Substitutions in a nanobody against a DUF3253 domain-containing protein

The target was a DUF3253 domain-containing protein from Pseudomonadota: MSDDDKIEVENVNSPHHKTRVNRAKYQTMRQALMQVLPDEAPGMKVPDAKTALLPHLDQALFPGGDKAGWWLKCVQLDLEAKGIIARADKPPVRLFRLPG

The starting nanobody, numbered sequentially along its chain, was: ELQLVESGGGLVQAGGSLTVSCAASGFNFSFFTMGWSRQAPGKERELVAAIDFDGNTHYADTVKGRFTISRDNAKNTLYLQMNSLKPEDTAMYYCAALHSPDNWDLLSAYEYWGQGTQVTVSG

Computed backbone of the complex, before any changes:
């Protein structure tokens, strides 16, 4: 697998470490997630966001949706680390977009 | 920093058993697919066993029924239990990690590697 097919991601729970993931799958999931998240706290629960974003995923990249949960978590942790989305102060995890 | 440190290698008689371990640090271990590869002198490296984040496993045909891969996510540790060892199993054994749910049965997908632990099977 070529390094040109990869994108570097961060993880808000492991801020000292960056890894690489498939660019196309990451970008498709990022786009879908940003379409469904509200722009005000407290936001959407993660399972609700997954359900809402499934119709927006590229079916060639996510056939059947089975691995969408892994990619949602991957993108969530990266966007939280970058300050693009946040989670609500209290459990359960709920996500919303930040201004900017 | 992501680190994979193998241990538990050694000299063992044919027909014997050995467990090798890999201590992982610097990443969210439970979110990664983990694997073991090996390289014998003069041979290409081969993927021996792999275990994904959900606990599904894959084995090379040459080790099926003799080797067992497992993981302990609470201890950030990967294991390979090797039974019925043969001289052909003599190799440097490497821990590997993959941040992806895809292609984990392919050696070329793994991007993070340990330094290896030697297993030598005599007899």
């Amino acid at each position: 697998m070529s390094d040109d097919d990869k994108i570097e991601v961060e993880n808000v729970n492991s801020p000292h470490h960056k890894t690489r993931v498939n660019r196309a799958k990451y970008q498709t999931m990022r786009q879908a997630l940003m379409q469904v998240l509200p722009d005000e706290a407290p936001g959407m629960k993660v399972p609700d966001a997954k359900t809402a974003l499934l119709p927006h995923l590229d079916q060639a990249l996510f056939p059947g949706g089975d691995k969408a949960g892994w990619w949602l978590k991957c993108v969530q942790l990266d966007l939280e680390a970058k300050g693009i989305i946040a989670r609500a102060d209290k459990p359960p995890v709920r996500l919303f977009r930040l201004p900017g | 920093e992501l680190q994979l440190v193998e241990s538990g290698g050694g000299l063992v008689q044919a027909g014997g058993s050995l467990t090798v371990s890999c201590a992982a640090s610097g990443f969210n271990f439970s979110f990664f697919t983990m694997g073991w590869s090996r390289q014998a002198p003069g041979k290409e490296r081969e993927l021996v066993a792999a275990i994904d984040f959900d606990g599904n496993t894959h084995y090379a045909d040459t080790v099926k029924g003799r080797f067992t891969i497992s993981r302990d996510n609470a201890k950030n540790t990967l294991y390979l239990q090797m039974n019925s060892l043969k001289p052909e199993d003599t190799a440097m054994y490497y821990c590997a990690a993959l941040h992806s749910p895809d292609n984990w049965d392919l050696l070329s997908a793994y991007e993070y590697w340990g330094q290896g632990t030697q297993v030598t099977v005599s007899g």

All structures and changes in binding were predicted by a computational model, and none was measured.

Trial 1. With Asp102Ala, predicted binding went down. Asp102, in the nanobody's CDR3 loop, had formed a salt bridge with Lys25 on a target helix. Alanine has only a methyl group and cannot pair with a positive charge, and the variant could not be placed reliably on the target. The salt bridge probably helped to anchor the loop, and the starting sequence remained the working design.

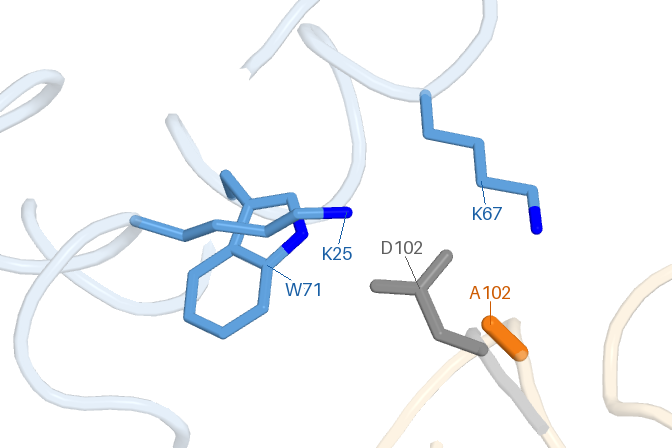
Asp102Ala is overlaid on the earlier pose, with the old side chain in gray, the new one in orange and target residues Lys25, Lys67 and Trp71 in blue. In every panel, a dashed line is a polar contact in that particular model; only those that persist from model to model count as bonds in the text.

Trial 2. Judged against the working design, Phe53Val conferred diminished predicted binding. The phenyl ring at this CDR2 position had rested against Trp70, a helical residue of the target, whereas the valine variant had no well-defined binding orientation. A short, branched side chain probably lacked the reach and flat surface needed to cover a tryptophan. Valine was not adopted.

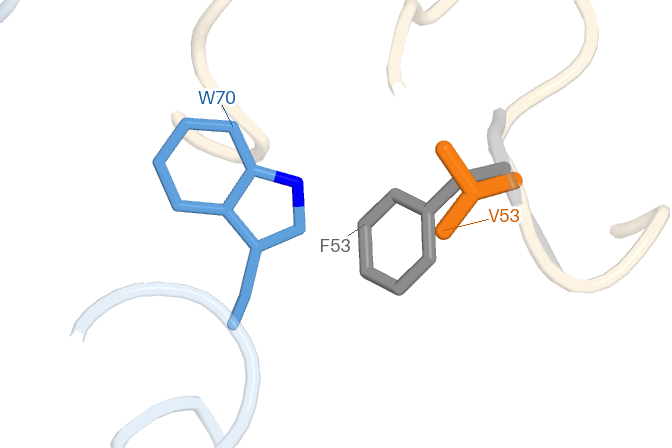
Phe53Val is superimposed on the earlier pose beside target Trp70.

Trial 3. Pro101Arg was predicted to weaken binding. Pro101 in CDR3 had nestled against target Lys67, Trp70 and Trp71, and no dependable complex emerged with arginine in its place. Proline restricts the backbone and offers a compact, nonpolar ring to aromatic neighbours. Arginine may have removed both advantages while bringing a positive charge near the target's lysine. Proline was kept.

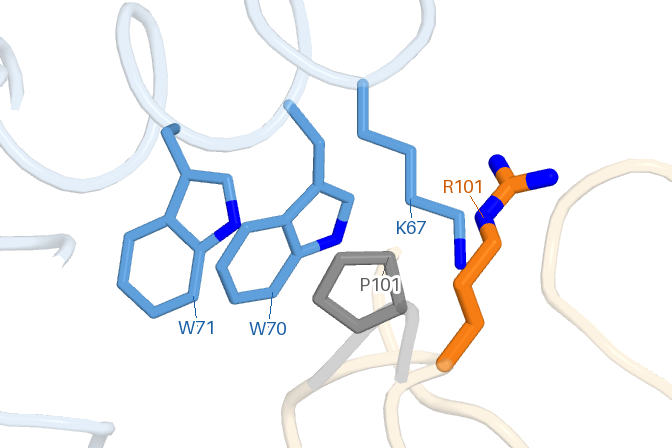
Pro101Arg is laid onto the earlier pose among target Lys67, Trp70 and Trp71.

Trial 4. For Pro101Tyr, computed binding fell. An aromatic ring might seem a natural partner for target Trp70 and Trp71, but this variant's placement was too uncertain to show any replacement for the proline contacts. Since tyrosine is neutral, charge alone could not explain both results at position 101. Size or loop shape was the likelier common cause, and the working design was unchanged.

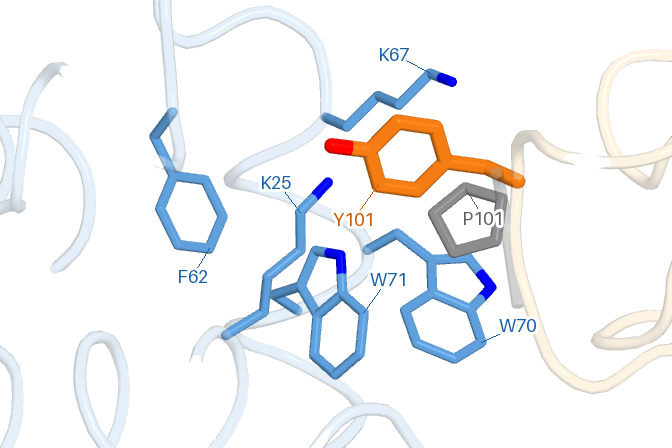
Pro101Tyr is overlaid on the earlier pose with target Lys25, Phe62, Lys67, Trp70 and Trp71.

Trial 5. Relative to the working design, Phe27Leu and Phe31Trp together reduced predicted binding. Both positions lay in CDR1. Phe27 had touched the target loop residue His17, while Phe31 had lain against target Trp70, Lys73 and Cys74 and made a backbone hydrogen bond to Trp70. The variant gave no reliable arrangement. Losing one aromatic ring, enlarging the other or both could have been responsible, and the pair was discarded.

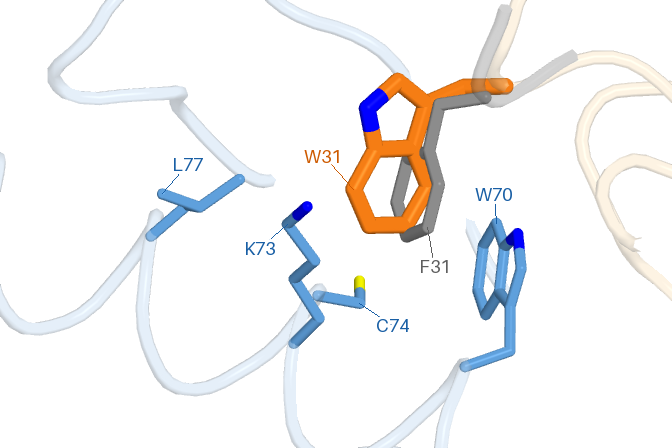
Phe31Trp is shown with target Trp70, Lys73, Cys74 and Leu77.

Trial 6. Asn103Phe combined with Tyr112Asn weakened modelled binding. In CDR3, Asn103 had made no persistent contact with the target, whereas Tyr112 had leaned on Thr19 in a target strand. The variant's position on the target was unresolved. Shortening the tyrosine may have sacrificed useful packing, although the new phenylalanine could also have disturbed the loop. Neither substitution was kept.

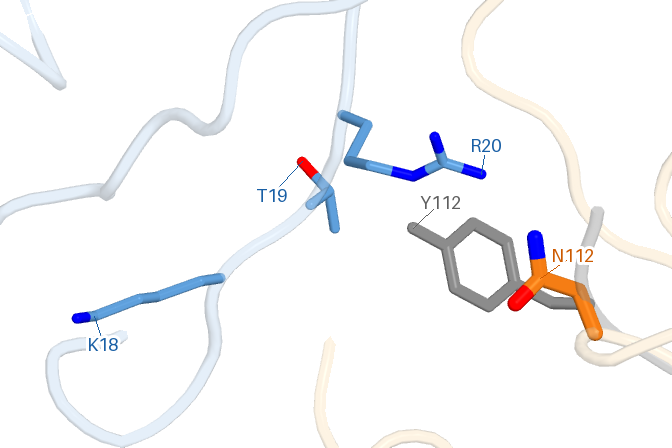
Tyr112Asn is superimposed on the earlier pose near target Lys18, Thr19 and Arg20.

Trial 7. With Ser100Val and Tyr112Glu, both in CDR3, predicted binding declined. Ser100 had only grazed target Trp70, and Tyr112 had met target Thr19. No trustworthy complex showed where the new side chains lay. Valine added branching beside the nanobody's Pro101, and glutamate put a charge in place of an aromatic ring. Either might have been unfavorable, and both were dropped.

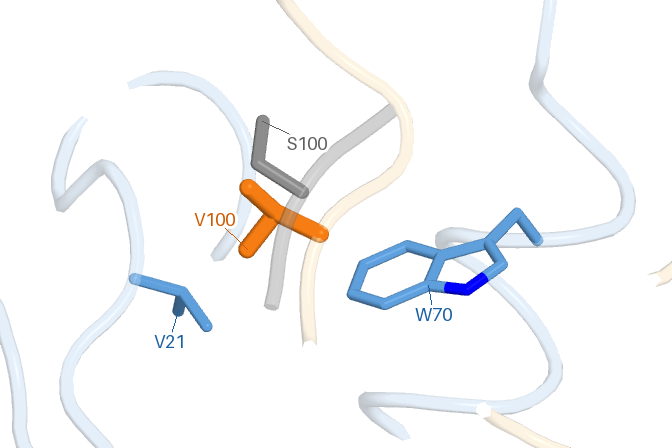
Ser100Val appears with target Val21 and Trp70.

Trial 8. Judged against the working design, Phe53Trp conferred improved predicted binding. Phenylalanine had contacted only target Trp70, but tryptophan also reached Gly69 and Lys73. Its fused rings probably suited this stretch of helix, where glycine leaves room for a close approach and lysine offers a hydrocarbon stem. Elsewhere, nanobody Phe32 lost its packing with target Thr19, His99 parted from target Val21, and Glu111 lost a salt bridge to target Lys6. The broader contact apparently outweighed these losses, and Trp53 entered the working design.

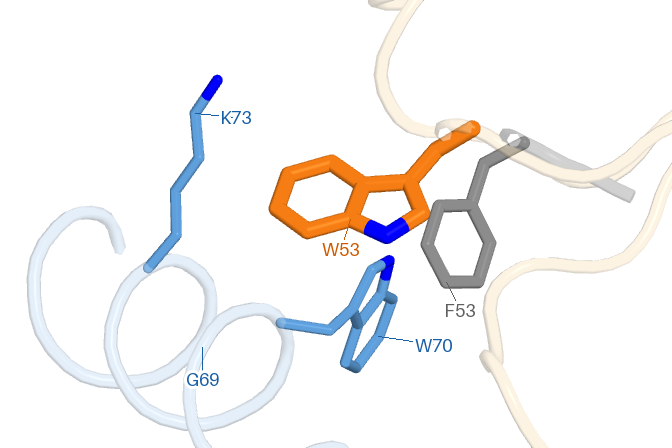
Phe53Trp is shown against target Gly69, Trp70 and Lys73.

Trial 9. Pro101Phe was predicted to weaken binding greatly. In the updated working design, Pro101 made a backbone hydrogen bond to target Lys67 as well as fitting against Lys67, Trp70 and Trp71. The phenylalanine variant could not be positioned with any certainty and was rejected. Even a wholly nonpolar ring had failed to replace proline, which suggested that compactness and backbone geometry mattered more than hydrophobicity alone.

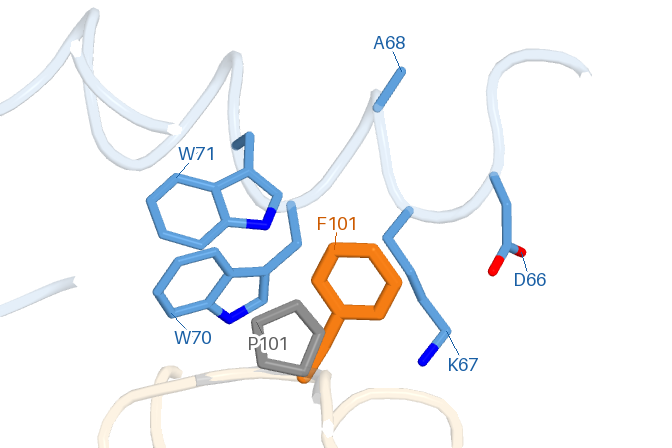
Pro101Phe is laid onto the earlier pose with target Asp66, Lys67, Ala68, Trp70 and Trp71.

Trial 10. When Phe27Gln and Trp53Leu were introduced together, computed binding fell sharply. The pair removed the CDR1 ring beside target His17 and the CDR2 ring system spanning target Gly69, Trp70 and Lys73. No convincing binding mode remained. Aromatic packing may have suffered at both sites, but the share due to each could not be separated. Phe27 and Trp53 stayed.

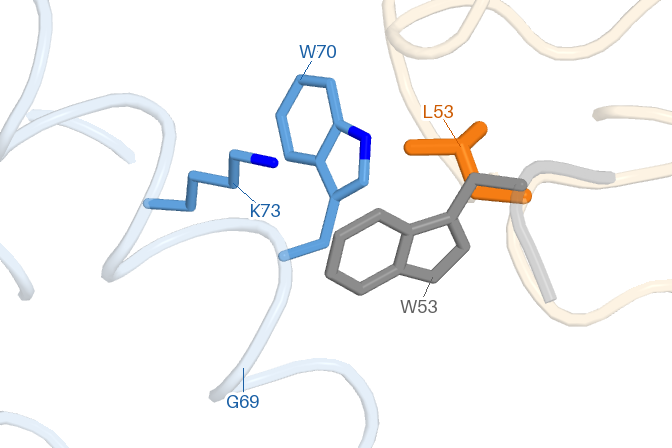
Trp53Leu is overlaid on the earlier pose beside target Gly69, Trp70 and Lys73.

Trial 11. Compared with the working design, Phe31Val and Phe32Tyr conferred stronger predicted binding. Val31 preserved the backbone hydrogen bond to target Trp70 but gave up phenylalanine's packing against Trp70, Lys73 and Cys74. Phe32 had merely brushed target His17, whereas tyrosine, which adds a hydroxyl, formed a hydrogen bond with it. Nearby in CDR1, Asn28 gained packing and a hydrogen bond with target Asn11. The pair may have let CDR1 settle more closely against the target loop. Neither substitution could be credited alone, and both were carried forward.

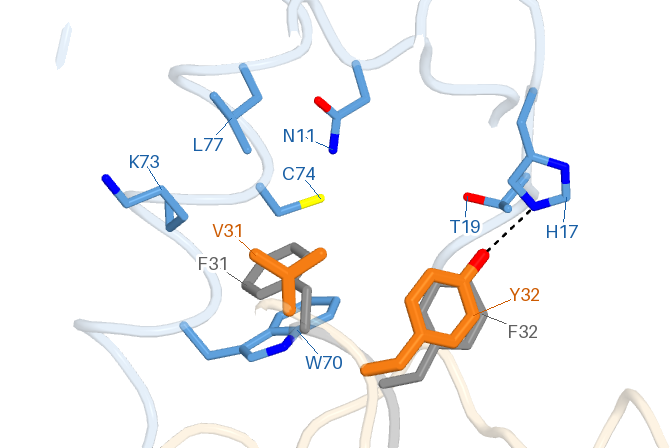
Phe31Val and Phe32Tyr are shown with target residues including Asn11, His17, Trp70, Lys73 and Cys74.

Trial 12. Trp53Tyr markedly weakened predicted binding. Tyrosine still met target Trp70 but no longer covered Gly69 or Lys73. Nanobody Asn28 also lost its hydrogen bond to target Asn11 and gained a backbone hydrogen bond to target Ser14. New contacts from Val31 to target Lys73 and from Tyr112 to target His17 did not compensate. A single ring seemed too small for this helical surface, and tryptophan was retained.

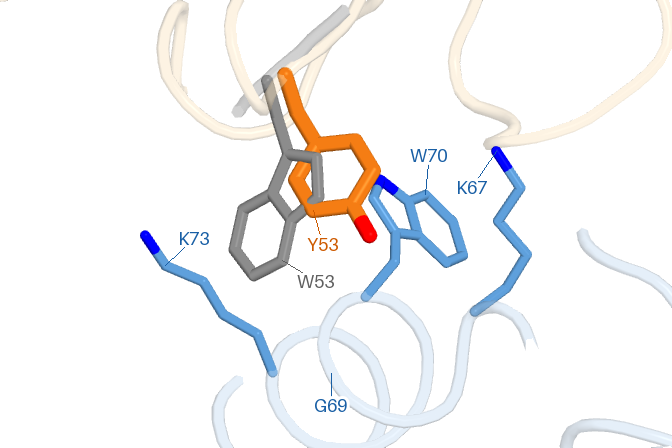
Trp53Tyr appears beside target Lys67, Gly69, Trp70 and Lys73.

Trial 13. With Trp53Phe and Pro101Trp, modelled binding dropped steeply. The first substitution restored the smaller ring that had earlier reached target Trp70 without Gly69 or Lys73. The second put a very bulky residue where proline had fitted against target Lys67, Trp70 and Trp71. The resulting complex was too uncertain to interpret. Earlier single substitutions suggested that both positions contributed, and the pair was set aside.

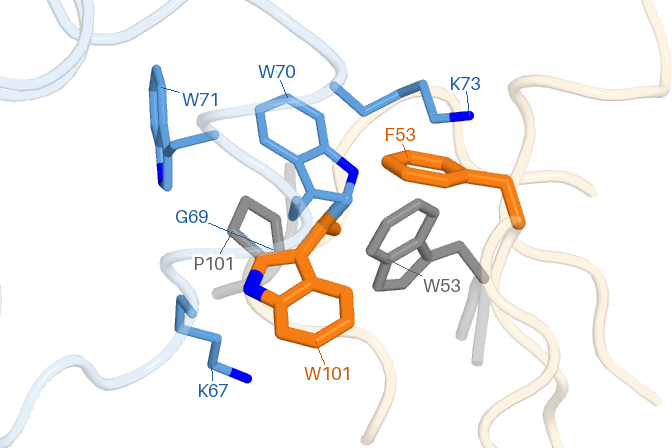
Pro101Trp and Trp53Phe are shown with target Lys67, Gly69, Trp70, Trp71 and Lys73.

Trial 14. Judged against the working design, Trp53Ile conferred greatly diminished predicted binding. Tryptophan had spread across target Gly69, Trp70 and Lys73, but the isoleucine variant found no clear orientation. Like valine before it, isoleucine is hydrophobic yet branched and comparatively small. The site appeared to require a broad, flat surface, so Trp53 remained.

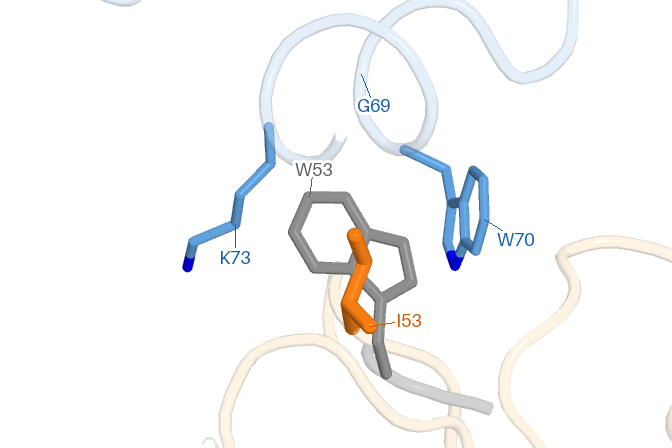
Trp53Ile is drawn next to target Gly69, Trp70 and Lys73.

Trial 15. Asn28Asp was predicted to improve binding. Aspartate kept the packing and hydrogen bond that this CDR1 position had made with target Asn11, and added a hydrogen bond to Asn13 in the same target loop. The old and new side chains are nearly identical in size, but a carboxylate accepts hydrogen bonds at both oxygens. This probably allowed it to engage the neighbouring target amides without disturbing the fit. Asp28 joined the working design.

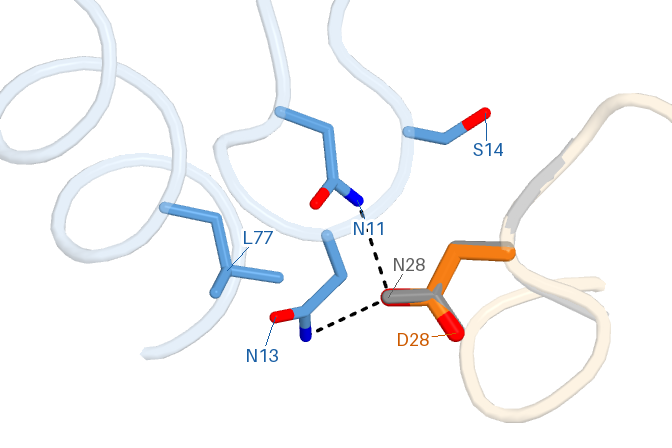
Asn28Asp is shown with target Asn11, Asn13, Ser14 and Leu77.

Trial 16. For Phe27Ser, predicted binding went down substantially. Serine still touched target His17 and even formed a hydrogen bond with it, but nanobody Tyr32 lost its own hydrogen bond to that histidine. The phenyl ring may have supplied broader packing and held the histidine where tyrosine could reach it. The new polar contact was apparently a poor exchange, and Phe27 was kept.

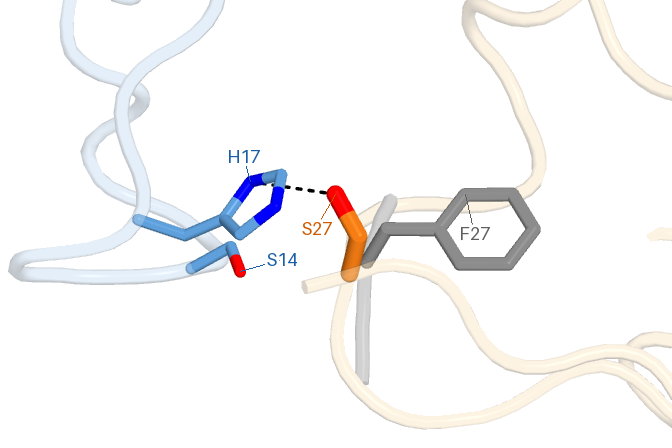
Phe27Ser appears beside target Ser14 and His17.

Trial 17. Against the working design, Asp102Gln conferred much weaker computed binding. The salt bridge to target Lys25 disappeared, the nanobody shifted, and glutamine lay against target Cys74 instead. Neighbouring Pro101 lost both its backbone hydrogen bond to target Lys67 and its contact with target Trp71. Together with the alanine result, this suggested that the negative charge held CDR3 in position and that polarity alone was insufficient. Aspartate was retained.

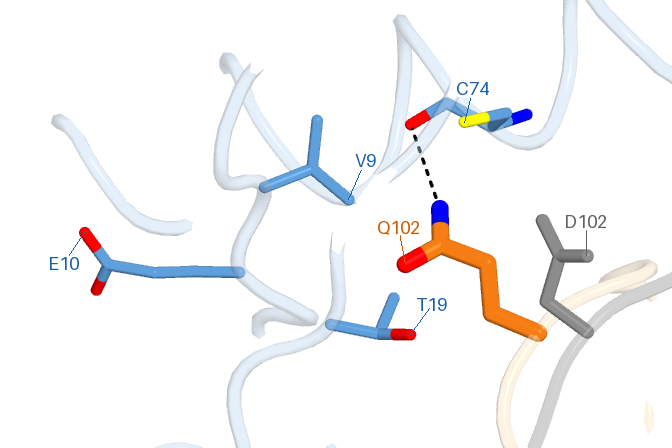
Asp102Gln is shown with target Val9, Glu10, Thr19 and Cys74, with the previous nanobody laid onto the new pose.

Trial 18. His99Ile strongly weakened predicted binding. Both histidine and isoleucine at this CDR3 position lay against target Thr19 and Trp70, so the contacts did not explain the difference. Histidine's flat shape or polarity may have mattered, and it was left in place.

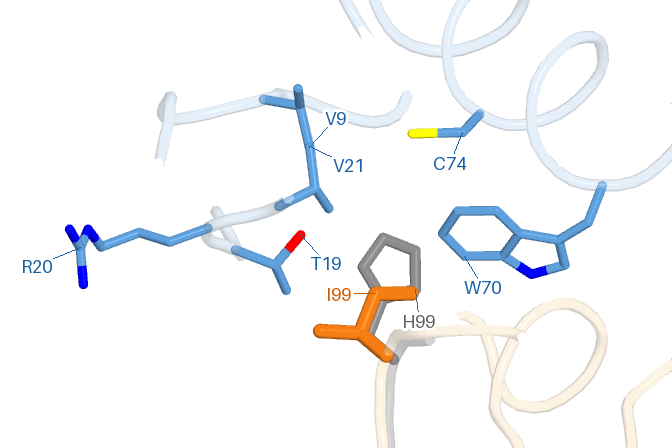
His99Ile is drawn among target Val9, Thr19, Arg20, Val21, Trp70 and Cys74.

The best design of the series was that of trial 15, which carried Asn28Asp, Phe31Val, Phe32Tyr and Phe53Trp. Its interface was modelled with confidence, and its predicted binding was far better than that of the starting nanobody.

Its sequence was: ELQLVESGGGLVQAGGSLTVSCAASGFDFSVYTMGWSRQAPGKERELVAAIDWDGNTHYADTVKGRFTISRDNAKNTLYLQMNSLKPEDTAMYYCAALHSPDNWDLLSAYEYWGQGTQVTVSG

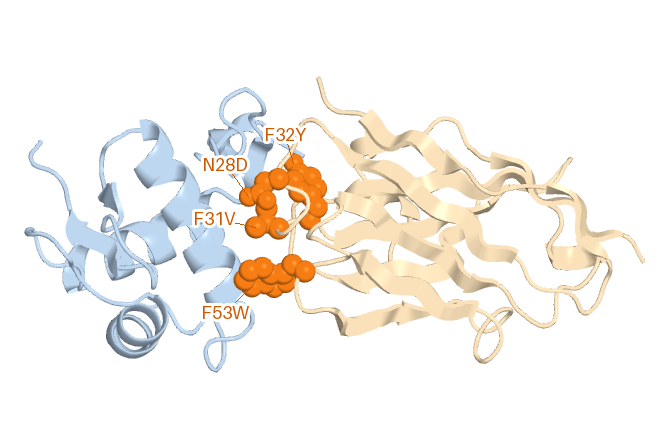
The final complex is shown with the target in pale blue, the nanobody in pale orange and the side chains that differ from the start as orange spheres.

The predictions favored a binder that surrounded target Trp70 with all three CDR loops. In CDR2 they favored tryptophan at position 53, broad enough to reach target Gly69 and Lys73 as well. In CDR3 they favored histidine at 99 against target Thr19 and Trp70, a compact proline at 101 against target Lys67, Trp70 and Trp71, and a negatively charged aspartate at 102 opposite target Lys25.

CDR1 linked the target helix to the loop bearing Asn11, Asn13 and His17. Here the predictions favored aspartate at 28 to accept hydrogen bonds from the target asparagines, and phenylalanine at 27 beside target His17, which the framework residue Leu2 also touched. Val31 and Tyr32 were supported only as a pair, keeping a backbone hydrogen bond to target Trp70 and adding a hydrogen bond to target His17.

The changes to avoid, according to the model, were smaller side chains at nanobody position 53, bulky ones at 101, loss of the charge at 102, serine at 27 and isoleucine at 99. Size, shape and charge appeared to matter at each site, since neither added hydrophobicity nor a new hydrogen bond guaranteed better predicted binding.